# Substitutions in a minibinder against YybR

The target is the HTH-type transcriptional regulator YybR: MTKKNETISSVTYNPAVCPVAGTLKIIGGKWKPMILYLVGEGINRFGQLSKSMPEISKHVLTQQLRDLETDGVISREVFAEIPPRVEYTLTEKGRSLLSVTQAMMQWGLANL

The starting design is a 94-residue minibinder: SKKDEKMLKKLIKKYKKIFLKQGGYVDENEVIFWAKNILFSMNLLKKLGGDEKKAIKEFKKEMKDEKDDFEELYLEEAARVLIVVARKEIAEEQ

A model of the two together, with the target as the first chain:
Amino acid sequence: MTKKNETISSVTYNPAVCPVAGTLKIIGGKWKPMILYLVGEGINRFGQLSKSMPEISKHVLTQQLRDLETDGVISREVFAEIPPRVEYTLTEKGRSLLSVTQAMMQWGLANL
Amino acid sequence: SKKDEKMLKKLIKKYKKIFLKQGGYVDENEVIFWAKNILFSMNLLKKLGGDEKKAIKEFKKEMKDEKDDFEELYLEEAARVLIVVARKEIAEEQ
Repeated sequence: MTKKNETISSVTYNPAVCPVAGTLKIIGGKWKPMILYLVGEGINRFGQLSKSMPEISKHVLTQQLRDLETDGVISREVFAEIPPRVEYTLTEKGRSLLSVTQAMMQWGLANL
Repeated sequence: SKKDEKMLKKLIKKYKKIFLKQGGYVDENEVIFWAKNILFSMNLLKKLGGDEKKAIKEFKKEMKDEKDDFEELYLEEAARVLIVVARKEIAEEQ
């Protein structure tokens, strides 16, 4: 009986170009999925987000929001009034991620 | 300066009314903070001949060490808002 020597190893997996790995770079971590959920629910100002997540420091929340903005997942609007009002909105890309995070939540509820 | 002190009092009075209208109460320190930054921005814009792009750039340079006072605002965003408001306040002087 001859073993088939099919080399799966000749197909190299490169995590740098894997779509799943790329998605996790955007939404991975403790806070980003919750931020996306809250912004999508209309909790879209810094103070509101900070109050909804009391364990996150303001410094960390600022950086999380900046990362999400840089990744094109949220947009930021500053209204020219005094004091200025800052609002975050899910982009089309950001809104498309809600089904992904919801699926992750459903899996977690069933398995963890 | 005496001109600066007079303008600051005017701005505090104006924005105290605006804050009260928006929130129904007034944080005096916050009104003073914004009034001082508006006055600084007005003087900067006048110094630069009304050039808003230069004024924004110079605001960011001058306020670099005070960026945390603007909390979640990027310093550029604070500069853009304040220069717009300053332009409007200068127009009202005339």

The site on the target includes helical residues such as Phe46, Lys58, His59, Thr62 and Arg66, and strand residues such as Arg76, Val78 and Val86. Between the strands, a largely nonpolar loop runs from Ala80 to Pro84.

All structures and binding effects here are computed, and confirming them would take experiments. Each variant carries substitutions in the binder and is compared with the parent, the best design up to that point. The starting design cannot be placed reliably on the target, so its contacts are unknown.

## Leu73→Ile + Glu77→Val

What happens when a loop leucine and a helix 4 glutamate both become β-branched? The variant ranks lower than the parent. Valine removes a charge and suits helices poorly, which may matter, but either substitution could be responsible.

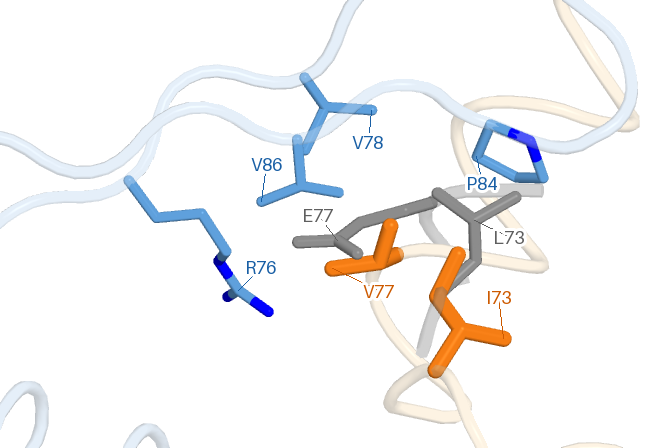
Leu73→Ile + Glu77→Val near target Arg76, Val78, Pro84 and Val86, with old side chains gray, new ones orange and target residues blue. In every panel, a dashed line is a polar contact in that particular model; the text goes by what most predictions agree on, which may be fewer bonds.

## Leu73→Phe

Does an aromatic ring at the same loop position make a difference? The variant ranks about level with the parent, which stays. The position seems to tolerate another large hydrophobic side chain.

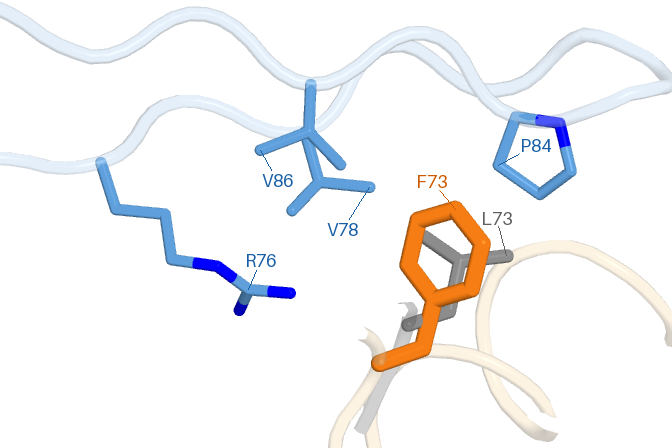
Leu73→Phe near target Arg76, Val78, Pro84 and Val86.

## Val81→Arg

How does a long, positive side chain compare with valine in helix 4? It is computed to be unfavorable. With no dependable model of the complex, size and charge are both possible causes.

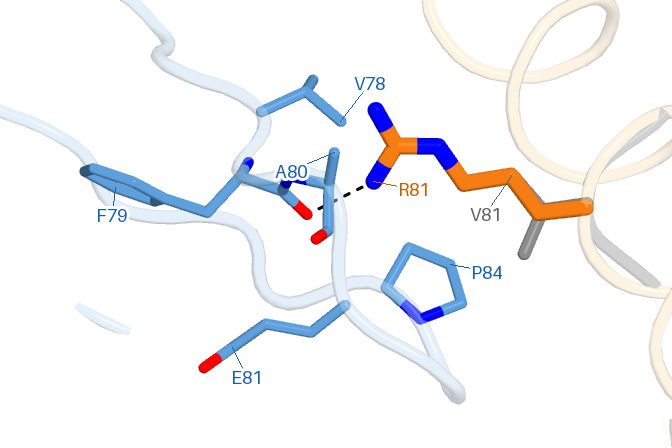
Val81→Arg near target Ala80, Glu81 and Pro84, with the parent overlaid on the variant's pose.

## Val81→Thr

What about threonine, which has valine's shape but trades a methyl for a hydroxyl? This variant also scores below the parent. Together, the two results suggest that the position prefers a nonpolar side chain.

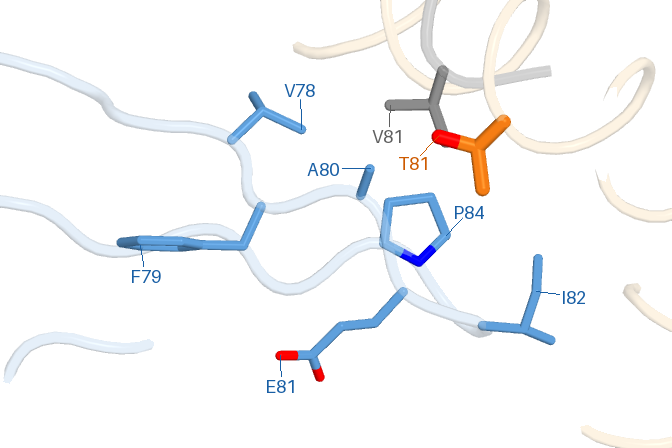
Val81→Thr near target Ala80, Ile82 and Pro84.

## Leu82→Ala

What comes of trimming the neighboring leucine in helix 4 to a methyl group? The variant is predicted to bind more weakly. It may lose hydrophobic packing, either within the binder or against the target.

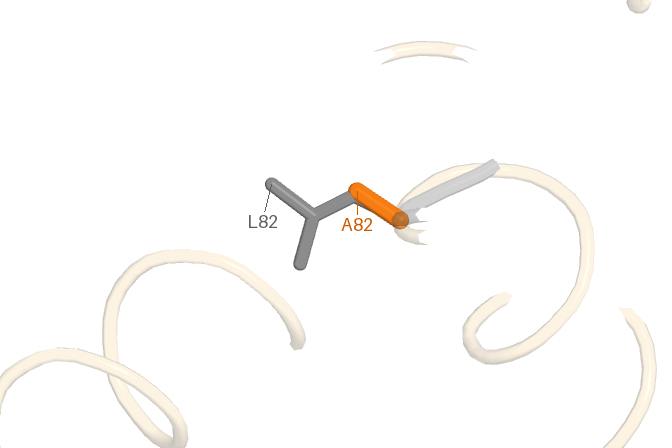
Leu82→Ala with the parent overlaid and no target residue near enough to draw.

## Leu73→Ser + Val81→Lys

How does the binder fare with two hydrophobic residues made polar? It ranks lower. That fits the apparent nonpolar preference at position 81, although the serine may contribute too.

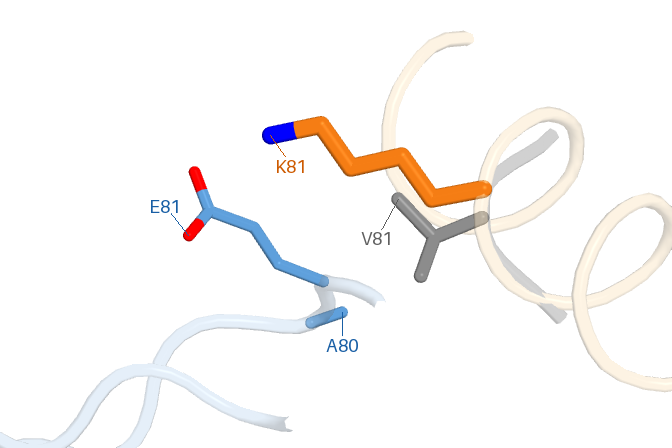
Val81→Lys near target Ala80 and Glu81, with the parent overlaid.

## Glu77→Trp + Leu82→Phe

What do two aromatic rings do in helix 4? The pair is computed to be unfavorable. The extra bulk may be hard to accommodate, but the pose is too uncertain to tell.

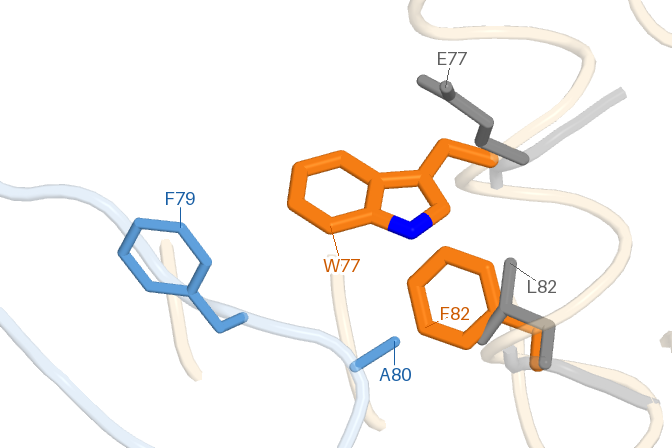
Glu77→Trp + Leu82→Phe near target Phe79 and Ala80, with the parent overlaid.

## Ile18→Trp

Does a much larger side chain in helix 1 shift the ranking? The variant scores about the same as the parent and is not carried forward. This position appears fairly indifferent to added bulk.

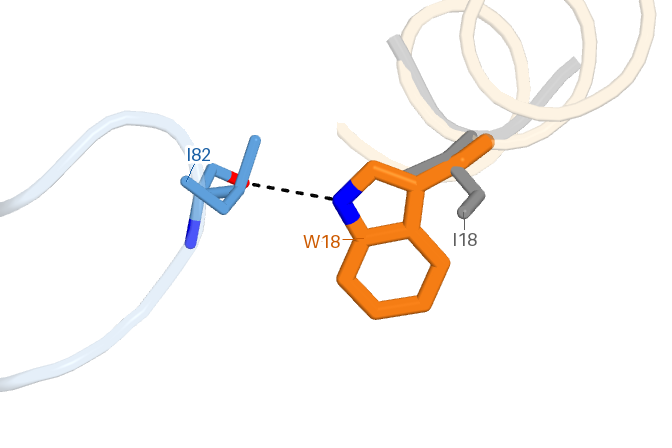
Ile18→Trp near target Ile82, with the parent overlaid.

## Glu77→Trp

How does tryptophan at position 77 fare when binder Leu82 is left alone? The variant is predicted to bind worse. This substitution is therefore unfavorable by itself, perhaps through the lost negative charge or the added size.

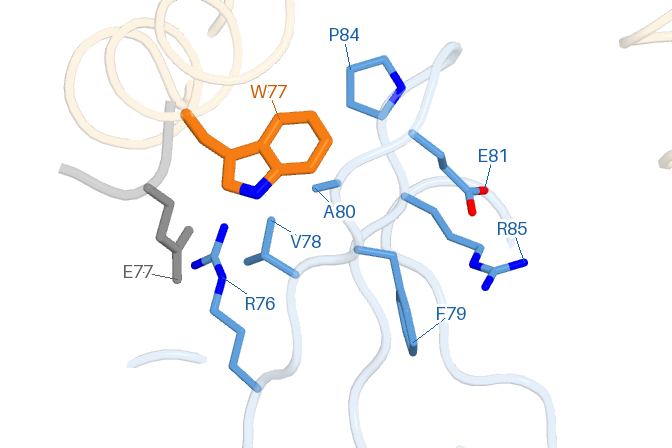
Glu77→Trp near target Arg76, Val78, Phe79 and Pro84.

## Trp34→Leu

What if the tryptophan in helix 2 becomes a smaller, aliphatic residue? The result scores below the parent. Hydrophobic character alone does not seem to be enough here.

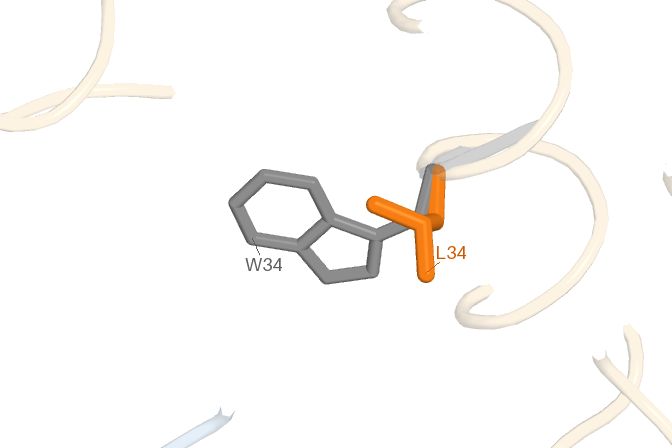
Trp34→Leu with the parent overlaid and no target residue within drawing range.

## Trp34→Tyr

And what if that position stays aromatic, as tyrosine? This too ranks lower. Since neither replacement matches tryptophan, its broad double ring may be what counts.

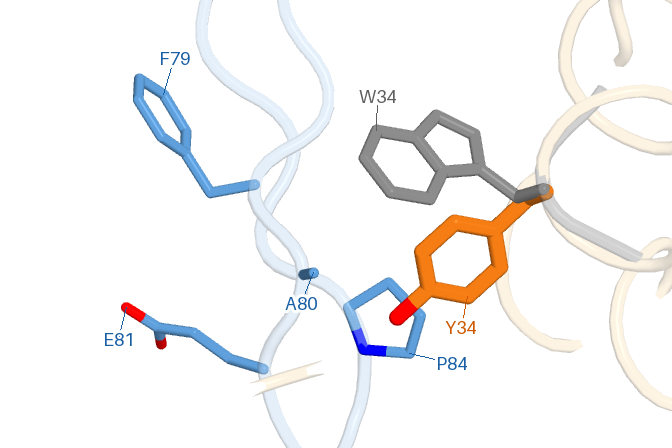
Trp34→Tyr near target Phe79, Ala80, Glu81 and Pro84, with the parent overlaid.

## Leu82→Lys

What is the effect of a positive charge at position 82 of helix 4? Predicted binding is weaker, and the starting design remains the parent. As with alanine, the loss of leucine's nonpolar bulk is a plausible cause.

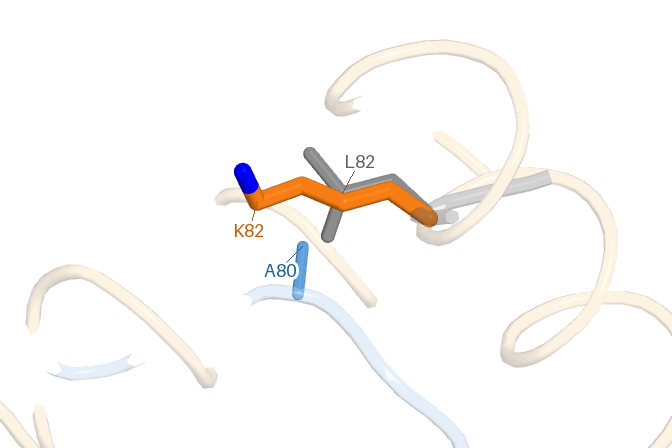
Leu82→Lys near target Ala80, with the parent overlaid.

## Gly23→Glu

What happens when a glycine in helix 1 acquires an acidic side chain? The variant ranks higher and becomes the parent.

The complex is now modelled with confidence, and Glu23 rests against target Pro83. Glutamate favors a helix more than glycine does, so it may steady the binder as well as add contact surface. It forms no salt bridge with the target in this model.

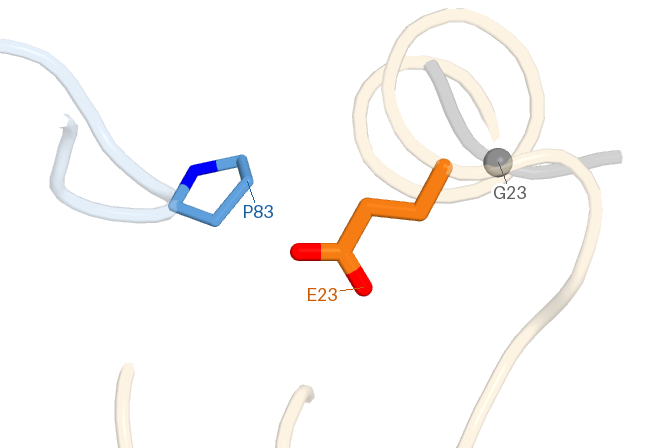
Gly23→Glu near target Pro83, with the starting design overlaid.

## Tyr15→Leu + Glu77→Asp

Binder Tyr15 lies against target Ile82, while binder Glu77 contacts target Val78 and forms a salt bridge with target Arg76. What follows when both side chains shrink? The variant is predicted to bind far worse.

Its placement on the target becomes uncertain. Aspartate keeps the charge but may be too short for the salt bridge, and leucine may cover less surface than tyrosine. Their effects cannot be separated.

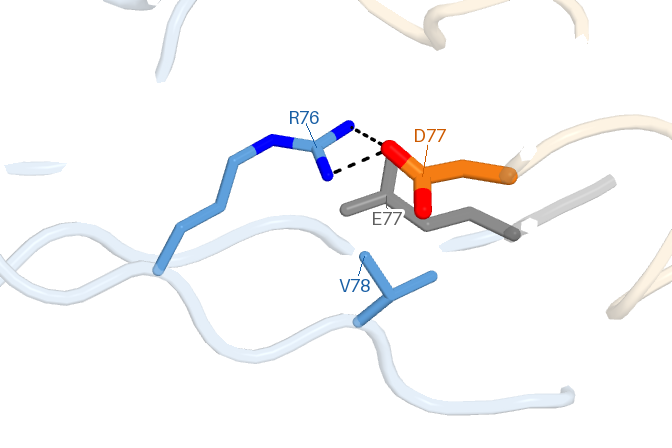
Glu77→Asp near target Arg76 and Val78.

## Leu73→Asp + Val85→Ile

Binder Leu73 sits against target Val78 and Pro84, with a backbone hydrogen bond to target Arg66. Binder Val85 meets target Glu81 and Ile82. What if the first becomes acidic and the second gains a carbon? The variant scores far below the parent.

Again no reliable pose emerges. Placing a charge against a nonpolar patch is a likely cost, though crowding by the isoleucine cannot be excluded.

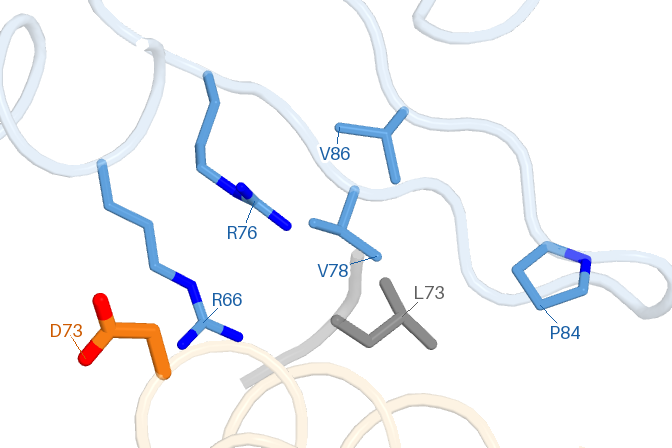
Leu73→Asp near target Arg66, Val78 and Pro84, with the variant overlaid on the parent's pose.

## Ile18→Ser + Ile38→Leu

Binder Ile18 only grazes target Ile82 and Pro83, while binder Ile38, in helix 2, packs against that same isoleucine. How do serine and leucine compare? The variant scores above the parent, and both substitutions are carried forward.

Ser18 and Leu38 each make only marginal contact with target Ile82, but the interface shifts elsewhere. Binder Glu23 leaves target Pro83 for a salt bridge with target Arg45, and binder Trp34 and Leu73 gain packing on target Pro83 and Val86, respectively. Binder Phe19 and Gln22 lose contacts with the target loop. The benefit may come from this resettling, and neither substitution can be credited alone.

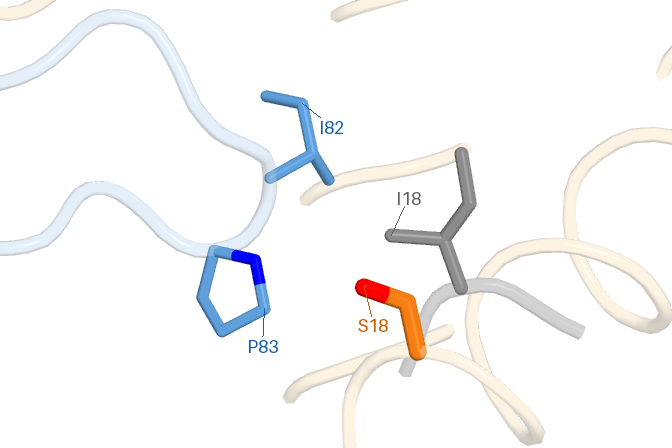
Ile18→Ser near target Ile82 and Pro83.

## Glu72→Pro

In the binder's loop, Glu72 touches target Phe46 and Val86 and makes a backbone hydrogen bond to target Arg76. What does proline do here? The variant is predicted to bind far more tightly and becomes the parent.

Pro72 keeps the same contacts. Elsewhere, binder Glu30 gains a salt bridge with target Lys58, binder Val31 meets target Pro83, and binder Glu71 hydrogen-bonds to target His59. Binder Glu77 loses its packing on target Val78. Proline restricts the backbone, so it may hold the loop in a shape that fits the site, and its nonpolar ring probably suits these hydrophobic neighbors.

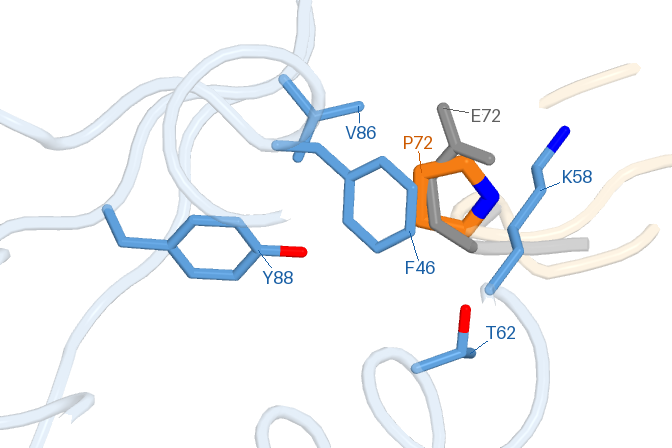
Glu72→Pro near target Phe46, Thr62, Val86 and Tyr88.

## Glu71→Trp + Leu82→Tyr

Binder Glu71 hydrogen-bonds to target His59 and touches target Thr62, while binder Leu82 just brushes target Ile82. What happens with aromatic residues at both positions? The variant ranks lower, so the parent stays.

Trp71 lies against target Phe46 and Thr62, Tyr82 packs against target Ile82, and further contacts appear elsewhere. However, the hydrogen bond to target His59 disappears, and binder Glu30 loses its hold on target Lys58 and Pro83. The added packing apparently does not repay the lost interactions, though either substitution could be the cause.

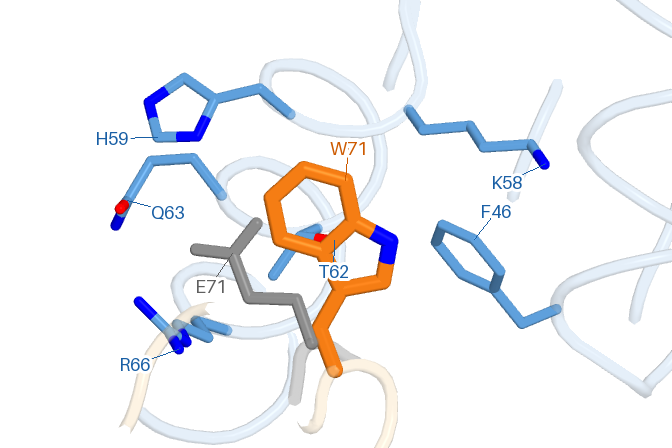
Glu71→Trp near target Phe46, Lys58, His59 and Thr62.

## Glu30→Lys + Pro72→Ala

Binder Glu30 pairs with target Lys58 and touches target Pro83, while binder Pro72 sits on target Phe46 and Val86. What comes of reversing the charge and replacing the ring with alanine? The pair is computed to be strongly unfavorable and is not kept.

Lys30 still touches target Pro83, but the salt bridge is gone. Ala72 retains target Phe46 and the backbone hydrogen bond but loses target Val86, and binder Glu71 parts from target His59 and Thr62. Charge repulsion and a looser loop are both plausible contributors.

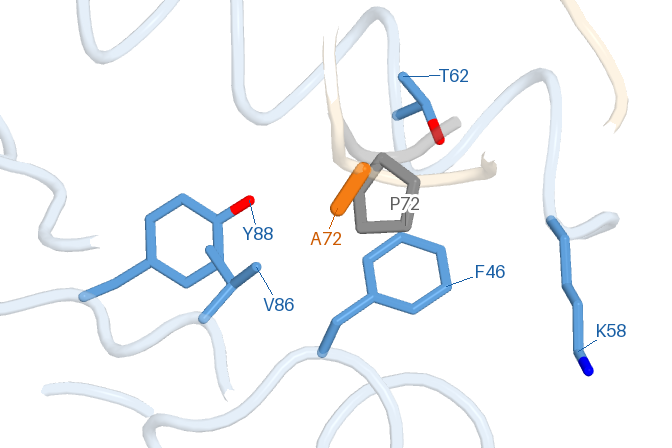
Pro72→Ala near target Phe46, Thr62, Val86 and Tyr88.

## The highest-ranked design

The best design carries Ile18→Ser + Gly23→Glu + Ile38→Leu + Glu72→Pro. It ranks far higher than the start and has a confidently modelled interface.

Its sequence is: SKKDEKMLKKLIKKYKKSFLKQEGYVDENEVIFWAKNLLFSMNLLKKLGGDEKKAIKEFKKEMKDEKDDFEPLYLEEAARVLIVVARKEIAEEQ

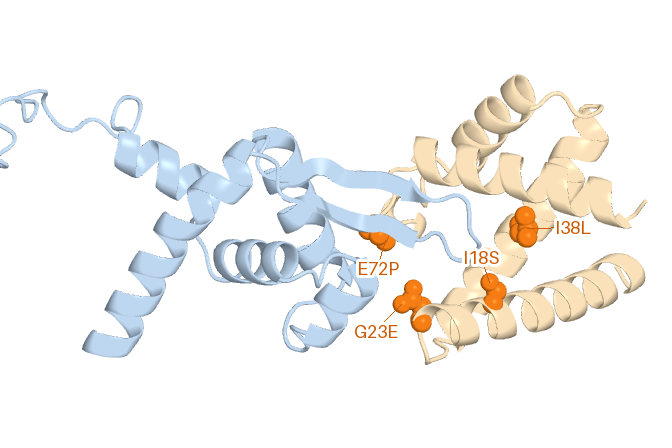
The whole final complex, with the target pale blue, the binder pale orange and side chains that differ from the start as orange spheres.

## What YybR wants from a binder

The predictions favor hydrophobic cover for the target's loop at Ile82, Pro83 and Pro84, supplied by binder Tyr15, Phe19, Val31, Trp34, Val81 and Val85. Single substitutions support tryptophan at binder position 34 and nonpolar valine at 81. They also favor leucine over alanine or lysine at binder position 82, although it scarcely reaches the target.

In the binder's loop, the predictions favor proline at 72, against target Phe46 and Val86, and a large hydrophobic residue at 73, against target Val78, Pro84 and Val86.

Around this packing, the favored design matches the target's basic residues with glutamates. Binder Glu23, Glu30 and Glu77 pair with target Arg45, Lys58 and Arg76, respectively, and binder Glu71 hydrogen-bonds to target His59. Of these binder positions, only 23 and 77 are tested singly.

The predictions argue against a smaller side chain at binder position 34, a polar one at 81 and tryptophan at 77. Less directly, paired substitutions warn against making 73 polar, shortening 77, reversing the charge at 30 or trading the hydrogen bond at 71 for aromatic bulk.